The target is a DUF2358 domain-containing protein from Cyanobacteriota.

Target sequence: MDILEQIRLDYERFPYDQSYHLYAEDVYFKDPLNQFRGVDRYRRMISFISHWFKDVDLQLHGIDYSSPSQIDTRWTLSWIAPVPWQPRMRIPGRSELGLGDDGKVISHIDYWDCSRLSVLKQLFAWRA

Starting minibinder sequence: SEEMVEELMALAKKRMKGLNPDEKREFLRFVVALKNMGRLTSGPDDDDEEDDEEDEDDEEEERLFQEFLERAAELLAEDDD

The predicted pose of the binder on its target:
Amino acid sequence: MDILEQIRLDYERFPYDQSYHLYAEDVYFKDPLNQFRGVDRYRRMISFISHWFKDVDLQLHGIDYSSPSQIDTRWTLSWIAPVPWQPRMRIPGRSELGLGDDGKVISHIDYWDCSRLSVLKQLFAWRA
Amino acid sequence: SEEMVEELMALAKKRMKGLNPDEKREFLRFVVALKNMGRLTSGPDDDDEEDDEEDEDDEEEERLFQEFLERAAELLAEDDD
């Protein structure tokens, strides 16, 4: 199974059963809230999501190579926040997956099409 | 800006007024979890935050985000008294 197909499956089943074997042990990860190295830390972030976020849906809109060593994805993440009024949260974004010489993901950078503070506003919004 | 944090605090206080004590604890637990998420994914060797291409607006937004979480956690903890 090629790497694009494995990533498509990962998005379909997010946050469960992710293909961590595609990632270098010391992968660099960054998003608007997190920055770290290590696939073990990446697993911990995914575990945080699966524990706290309810009804998670990571919708893949497109996936392609942008160069021989980079894969780009576009997506929308949504979930129900675990607070009593249960708002549905939504983050549209994109990812840049950099590939190393052995074909593993050595860099994974997420960009959101909205700000961190706007996500906090969604948490308290009366009507989404 | 600082006005945005005050707006978020006002929204949080509004939501709190309708909650019983168990619901307030549920809300507090999530706020605390968000506040501490960086610690769950970081290690001692990752405390260097040298992302030199991030601009001043992004750093300020992160500071305001963390300021809000801190103040919300304090507010919820006070109400427990």
């Amino acid at each position: 199974m090629d790497i694009l197909e494995q990533i498509r499956l990962d998005y379909e089943r997010f946050p469960y059963d992710q293909s961590y074997h595609l990632y270098a042990e010391d992968v660099y990860f960054k998003d608007p809230l997190n920055q770290f190295r290590g696939v073990d830390r990446y697993r911990r972030m995914i575990s945080f999501i699966s524990h706290w976020f309810k009804d998670v849906d990571l919708q893949l809109h497109g996936i392609d190579y942008s160069s021989p060593s980079q894969i780009d994805t576009r997506w929308t993440l949504s979930w129900i926040a675990p607070v009593p009024w249960q708002p549905r949260m939504r983050i549209p974004g994109r990812s840049e997956l950099g590939l190393g010489d052995d074909g593993k993901v050595i860099s994974h950078i997420d960009y959101w099409d909205c700000s961190r503070l706007s996500v906090l506003k969604q948490l308290f919004a009366w009507r989404a | 800006s600082e006005e945005m944090v005050e707006e978020l605090m006002a929204l949080a206080k509004k939501r709190m007024k309708g909650l019983n004590p168990d619901e307030k604890r549920e809300f507090l637990r999530f706020v605390v979890a968000l506040k501490n998420m960086g610690r769950l994914t970081s290690g001692p060797d990752d405390d260097d935050e040298e992302d030199d291409e991030e601009d001043e607006d992004d750093e300020e937004e992160e500071r305001l985000f963390q300021e809000f979480l801190e103040r919300a956690a304090e507010l919820l903890a006070e109400d427990d008294d």

All structures and outcomes here are computed predictions, not experimental measurements.

## A12Y and R15A

Problem: Is the variant with binder mutations A12Y and R15A predicted to bind more strongly than the starting design, our baseline?

Solution: No, it is predicted to be weaker. In the baseline's first helix, A12 rests against target F124, while R15 lies against target W85 and W126 and hydrogen-bonds to the backbone of A125. The variant cannot be placed reliably on the target. Tyrosine may crowd a small space, and alanine cannot replace arginine's side-chain hydrogen bond, but the effects cannot be separated.

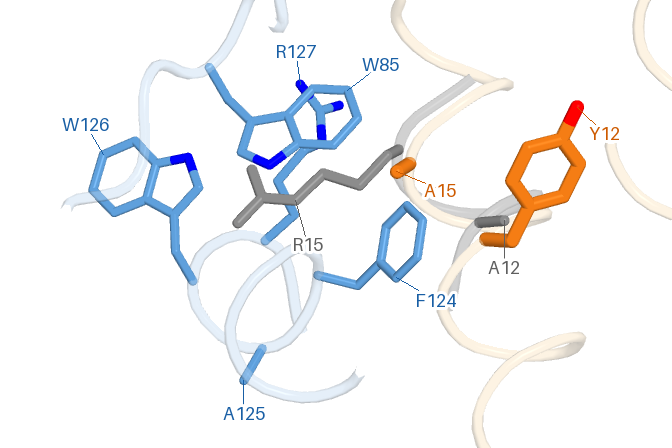
A12Y and R15A near target W85, F124, A125 and W126, with old side chains gray, new ones orange and target residues blue. These views use one predicted model apiece and draw its polar contacts as dashes; the text counts only contacts that most of the models share.

## F30I

Problem: The claim is that F30I improves on the baseline's predicted binding. Agree or disagree?

Solution: Disagree; modelled binding is far worse. Binder F30, in helix 2, sits among target W52, F53, P82, V83 and L123. With isoleucine, no dependable bound structure emerges. Both residues are hydrophobic, so this pocket probably needs the reach and flat face of the ring as well.

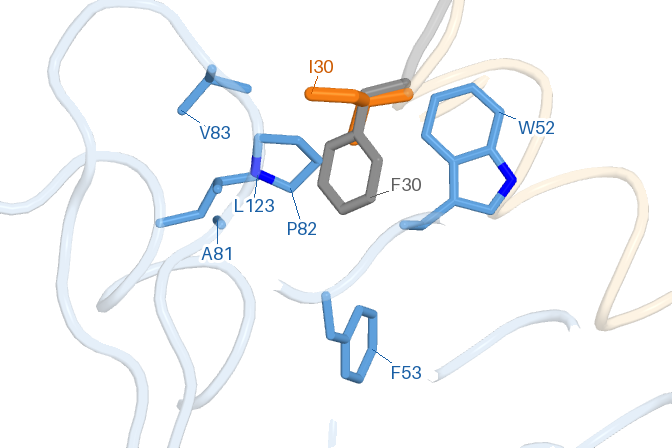
F30I laid onto the baseline pose, among target W52, F53, P82, V83 and L123.

## E54K and E61M

Problem: True or false: the E54K and E61M variant is expected to bind less tightly than the baseline.

Solution: True, it is expected to bind less tightly. Binder E54, in the long loop, forms a salt bridge with target K30. Binder E61, in helix 3, forms one with target R116, hydrogen-bonds to S115 and the R116 backbone, and touches L117. Neither replacement keeps a steady contact, and binder E7, E26 and F30 also lose contacts. Removing acids that face basic residues is a likely cause, though neither mutation is tested alone.

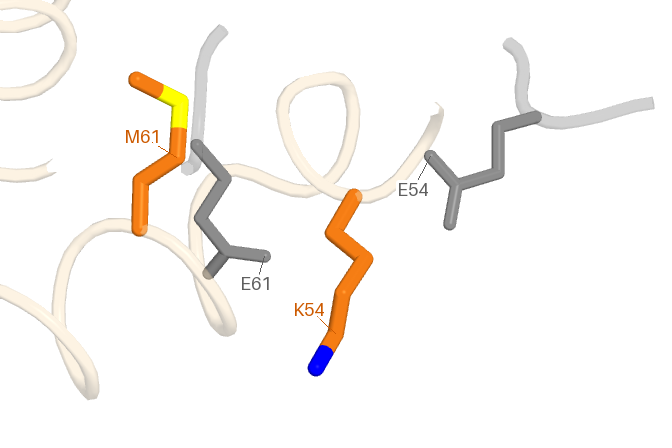
E54K and E61M, with the old binder laid onto the new pose and no target residue close enough to draw.

## E61D

Problem: Does E61D weaken or strengthen the modelled association with the target?

Solution: It does neither in the prediction. The shorter aspartate keeps the salt bridge and backbone hydrogen bond to target R116 and still touches L117, but loses the hydrogen bond to S115. Binder E62 meanwhile trades its salt bridge with target R116 for packing. Either acid appears to serve at position 61, and the baseline keeps glutamate.

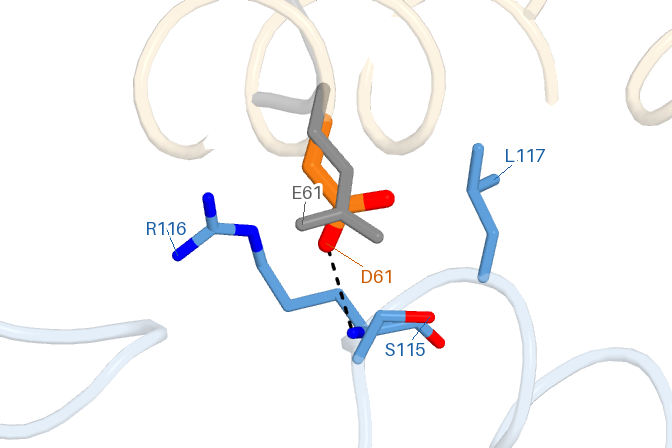
E61D beside target S115, R116 and L117.

## E26Y

Problem: Is predicted binding better after E26Y, or not?

Solution: It is not; the prediction is worse. Binder E26, in helix 2, lies against target V83 and P84, whereas tyrosine meets W52 and P82. Binder F30 loses touch with target V83 and L123, and binder E7 loses its salt bridge to target K121. Because the new ring shares partners with F30, it may disturb a neighbour that already fits well.

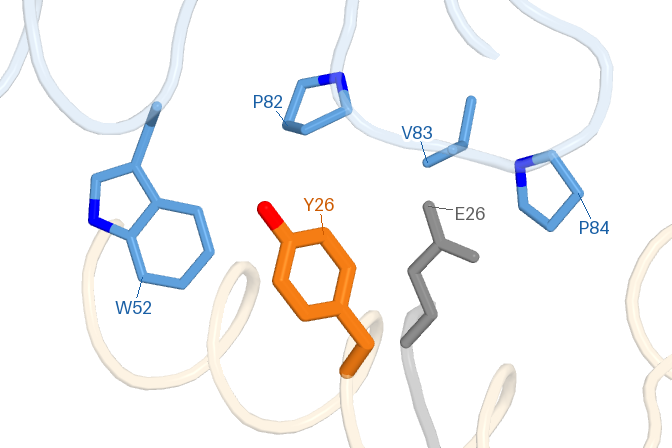
E26Y with target W52, P82, V83 and P84.

## L8G and R15N

Problem: Our budget covers only variants predicted to improve binding. Does L8G with R15N qualify?

Solution: It doesn't; computed binding falls sharply. In helix 1, binder L8 nestles against target L120 and K121, and binder R15 engages target W85, A125 and W126. The variant's position is too uncertain to assign contacts. Glycine removes a hydrophobic side chain and tends to loosen helices, while asparagine lacks arginine's reach, so either could contribute.

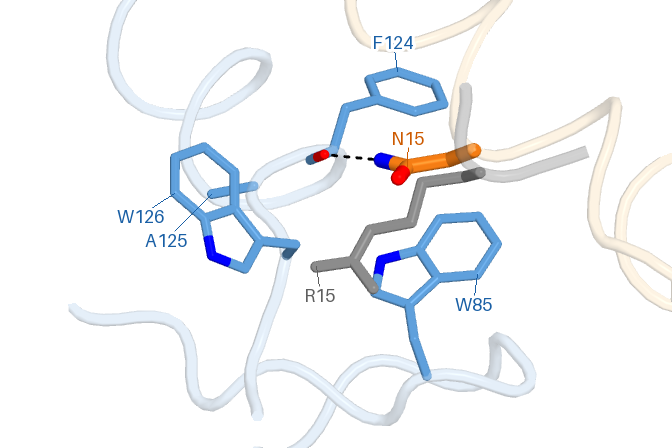
R15N near target W85, F124, A125 and W126.

## G43D

Problem: Is the G43D variant predicted to be a stronger binder?

Solution: No, it is predicted to bind about as well. Binder G43, in the long loop, only grazes target R41, while aspartate presses against it and forms a salt bridge. The added contact does not explain the flat result; perhaps the costs of shedding water and ordering a loop cancel the attraction. The baseline stays unchanged.

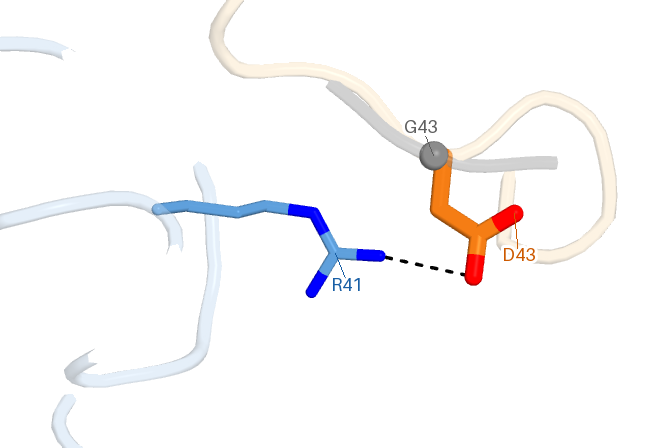
G43D beside target R41.

## M4E

Problem: Suppose someone claims that M4E gives better modelled binding than the baseline. Do you agree?

Solution: You should disagree; it is modelled to bind worse. At binder position 4, early in helix 1, both side chains touch target L117. Binder R15 even gains a hydrogen bond to the backbone of target F124, so contacts alone do not explain the decline. Plausibly, a charged carboxylate is a poorer neighbour for leucine than nonpolar methionine is.

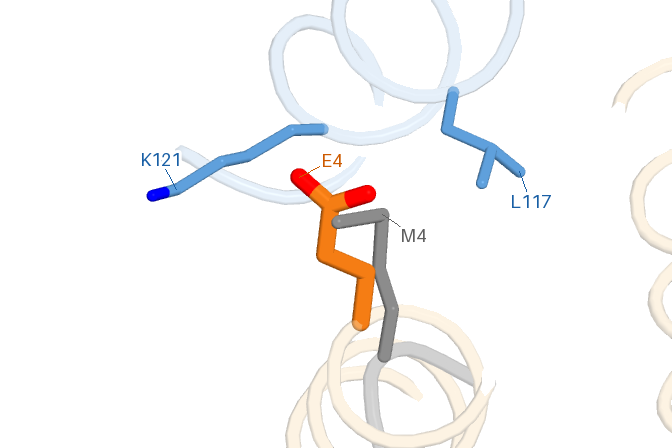
M4E near target L117 and K121.

## E26A and F30Q

Problem: True or false: combining E26A with F30Q loosens predicted binding relative to the baseline.

Solution: True, predicted binding is far weaker. These helix 2 positions normally cover the target loop from P82 to P84, with binder F30 also reaching target W52, F53 and L123. The variant yields no trustworthy complex. Polar glutamine probably suits that hydrophobic pocket poorly, consistent with the need for a ring suggested by F30I, although E26A may add to the loss.

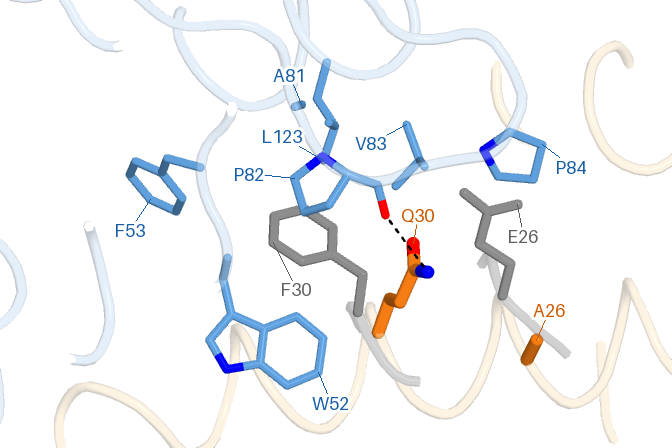
E26A and F30Q among target W52, F53, P82, V83, P84 and L123.

## A12Q and F30T

Problem: Does A12Q with F30T weaken or strengthen the computed association?

Solution: It greatly weakens the computed association. In the baseline, A12 on helix 1 meets target F124, and F30 on helix 2 fills the pocket by target W52 and F53. The variant's bound arrangement is unresolved. Threonine is small, polar and branched near the backbone, making it an unlikely substitute for phenylalanine. The share due to A12Q is unknown.

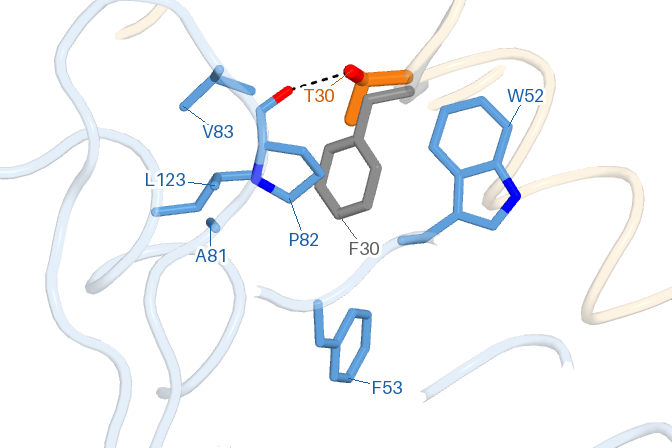
F30T among target W52, F53, P82, V83 and L123.

## R15Q and F68L

Problem: Should we expect better binding after R15Q and F68L, or not?

Solution: We should not; it is predicted to be worse. Binder R15 on helix 1 holds target W85, A125 and W126, while binder F68 on helix 3 leans on target L120 and F124. No reliable placement shows what the replacements do. Both have less reach and may loosen the grip near the target's C-terminus, but neither can be singled out.

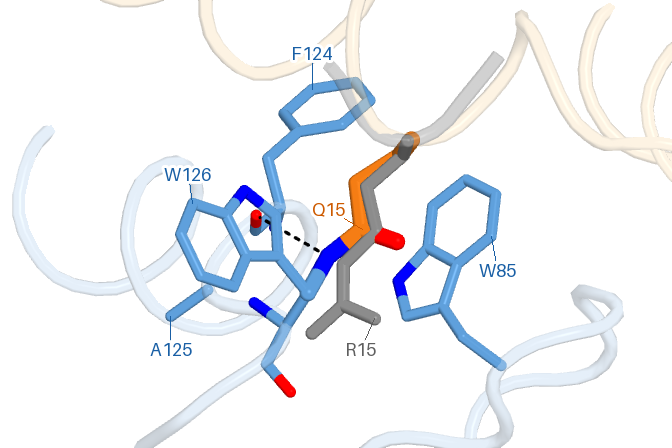
R15Q near target W85, F124, A125 and W126.

## V31I and D48L

Problem: We can afford only variants with improved predicted binding. Does V31I with D48L qualify?

Solution: It qualifies; predicted binding goes up. Binder position 31, in helix 2, has no steady target contact before or after. Binder D48, in the long loop, has none either, but leucine there reaches Y28 and R37 of the target. Binder R15 also gains a hydrogen bond to the backbone of target F124.

Leucine can pack against a tyrosine ring and arginine's carbon chain, which may explain the gain, although an indirect effect of V31I remains possible. Both mutations enter the baseline.

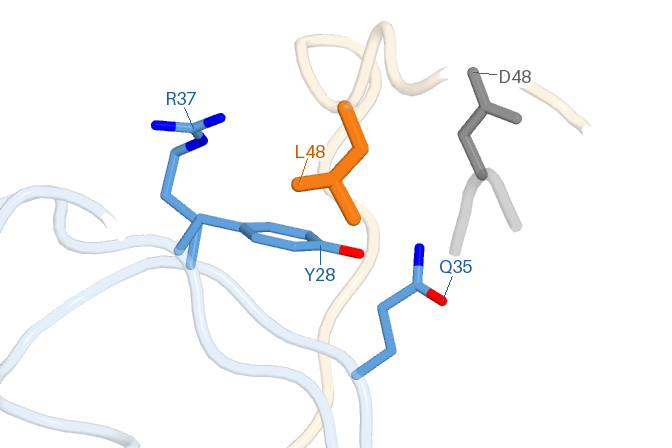
D48L near target Y28, Q35 and R37, with the old binder laid onto the new pose.

## D52S

Problem: Is the D52S variant a stronger predicted binder than this new baseline?

Solution: No, its predicted binding is about the same. Neither aspartate nor serine at this binder loop position holds a steady contact with the target, which probably explains the indifference. Binder R15 picks up contact with target W126 without evident benefit, and D52S is not kept.

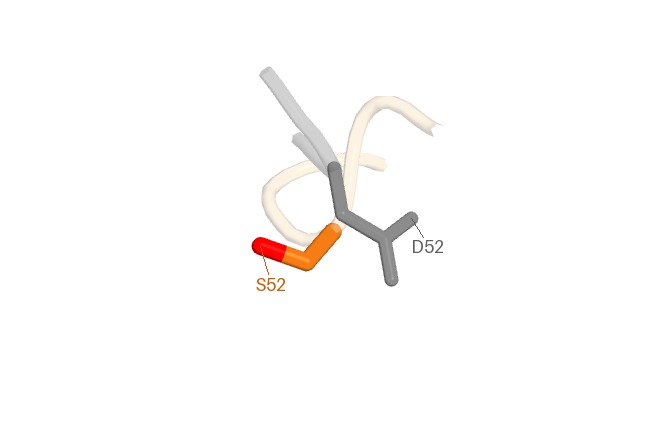
D52S, with no target residue close enough to draw.

## E26Y on the updated baseline

Problem: Consider the claim that E26Y improves predicted binding once V31I and D48L are present. Agree or disagree?

Solution: Disagree; it is predicted to bind worse. Tyrosine on helix 2 again exchanges target V83 and P84 for W52 and P82, and this time binder F30 loses target F53. In both backgrounds F30 gives up some packing, which supports the inference that the added ring interferes with it.

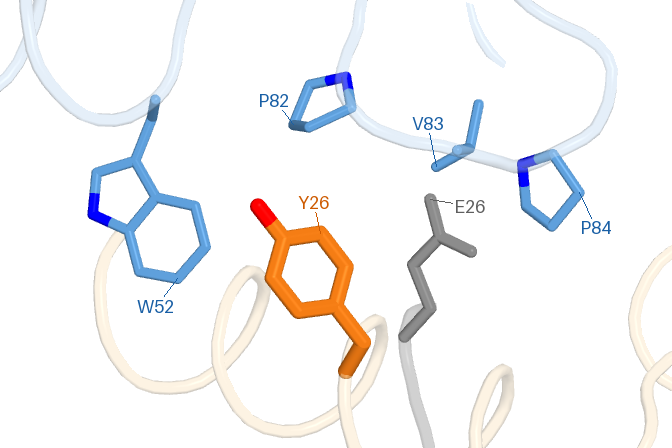
E26Y beside target W52, P82, V83 and P84.

## L19W and M37I

Problem: True or false: the L19W and M37I variant is modelled to bind less tightly than the baseline.

Solution: True, and the modelled loss is large. Binder L19, in the loop after helix 1, touches target P84, and tryptophan adds W85. Binder M37, in helix 2, spans target L33 and F48, but isoleucine keeps only F48. Binder E7, E26 and L48 also lose their contacts with target K121, V83 and Y28, respectively. Such scattered losses suggest that the binder sits differently, through tryptophan's bulk, isoleucine's shorter reach or both.

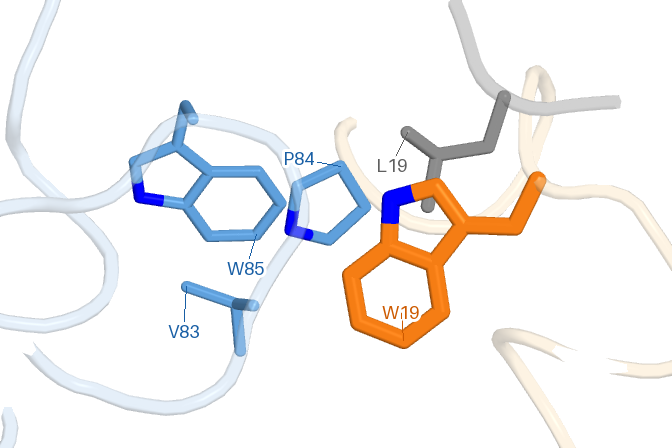
L19W near target V83, P84 and W85.

## E62F

Problem: Does E62F weaken or strengthen the predicted association?

Solution: It strengthens the predicted association. Binder E62, in helix 3, forms a salt bridge with target R116, whereas phenylalanine lies against both R116 and L33. Binder F27 loses target V83, and binder E61 loses its hydrogen bond to target S115. Covering nonpolar surface apparently outweighs these losses, perhaps because binder D58 and E61 still balance the arginine's charge. E62F joins the baseline.

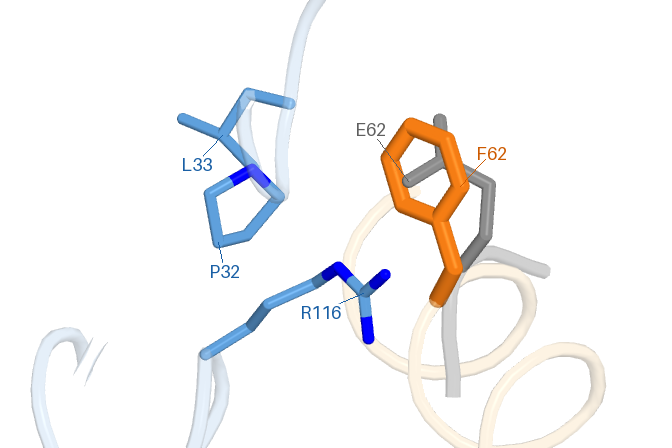
E62F beside target P32, L33 and R116.

## F65A

Problem: Is computed binding better after F65A, or not?

Solution: It is not; computed binding is far worse. Binder F65, in helix 3, fits against target L33, R116 and L120, while alanine only brushes R116, L117 and L120. Removing the ring probably leaves a hydrophobic gap, and a new contact between binder L48 and target F36 does not compensate. The baseline retains F65.

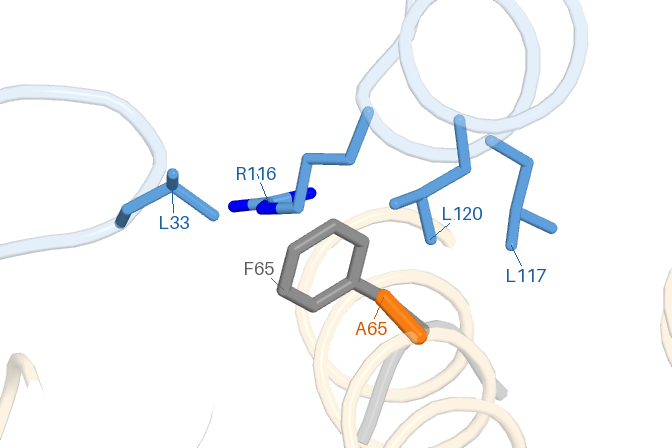
F65A among target L33, R116, L117 and L120.

## What this target wants

The best design carries V31I, D48L and E62F. It is predicted to bind far better than the start, and its interface is modelled with confidence.

Final sequence: SEEMVEELMALAKKRMKGLNPDEKREFLRFIVALKNMGRLTSGPDDDLEEDDEEDEDDEEEFRLFQEFLERAAELLAEDDD

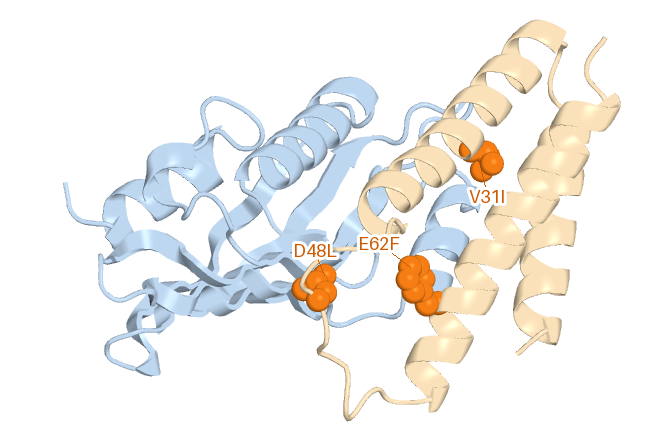
The whole final complex, with the target pale blue, the binder pale orange and the side chains changed by V31I, D48L and E62F as orange spheres.

The predictions favor aromatic packing at two sites: binder F30 in the pocket of target W52, F53, P82, V83 and L123, and binder F65 and F62 against target L33 and R116. Beside the second site they favor keeping an acid, glutamate or aspartate, at binder position 61 to pair with target R116, and nonpolar methionine at binder position 4 against target L117.

Evidence from paired mutations is less specific. It supports keeping the binder's hydrophobic L8 and F68 and small A12 around target F124, its long R15 by target W85 and the A125 backbone, and its L19 and M37 against target P84 and F48. Leucine at binder position 48 is favored together with I31, although its partners vary and it rests on target Q35 in the final model.

The predictions argue against shrinking binder F30 or F65, placing an acid at position 4, or putting tyrosine at position 26. They show no benefit from an extra salt bridge at loop position 43, and instead favor covering more nonpolar target surface while leaving the established rings well seated.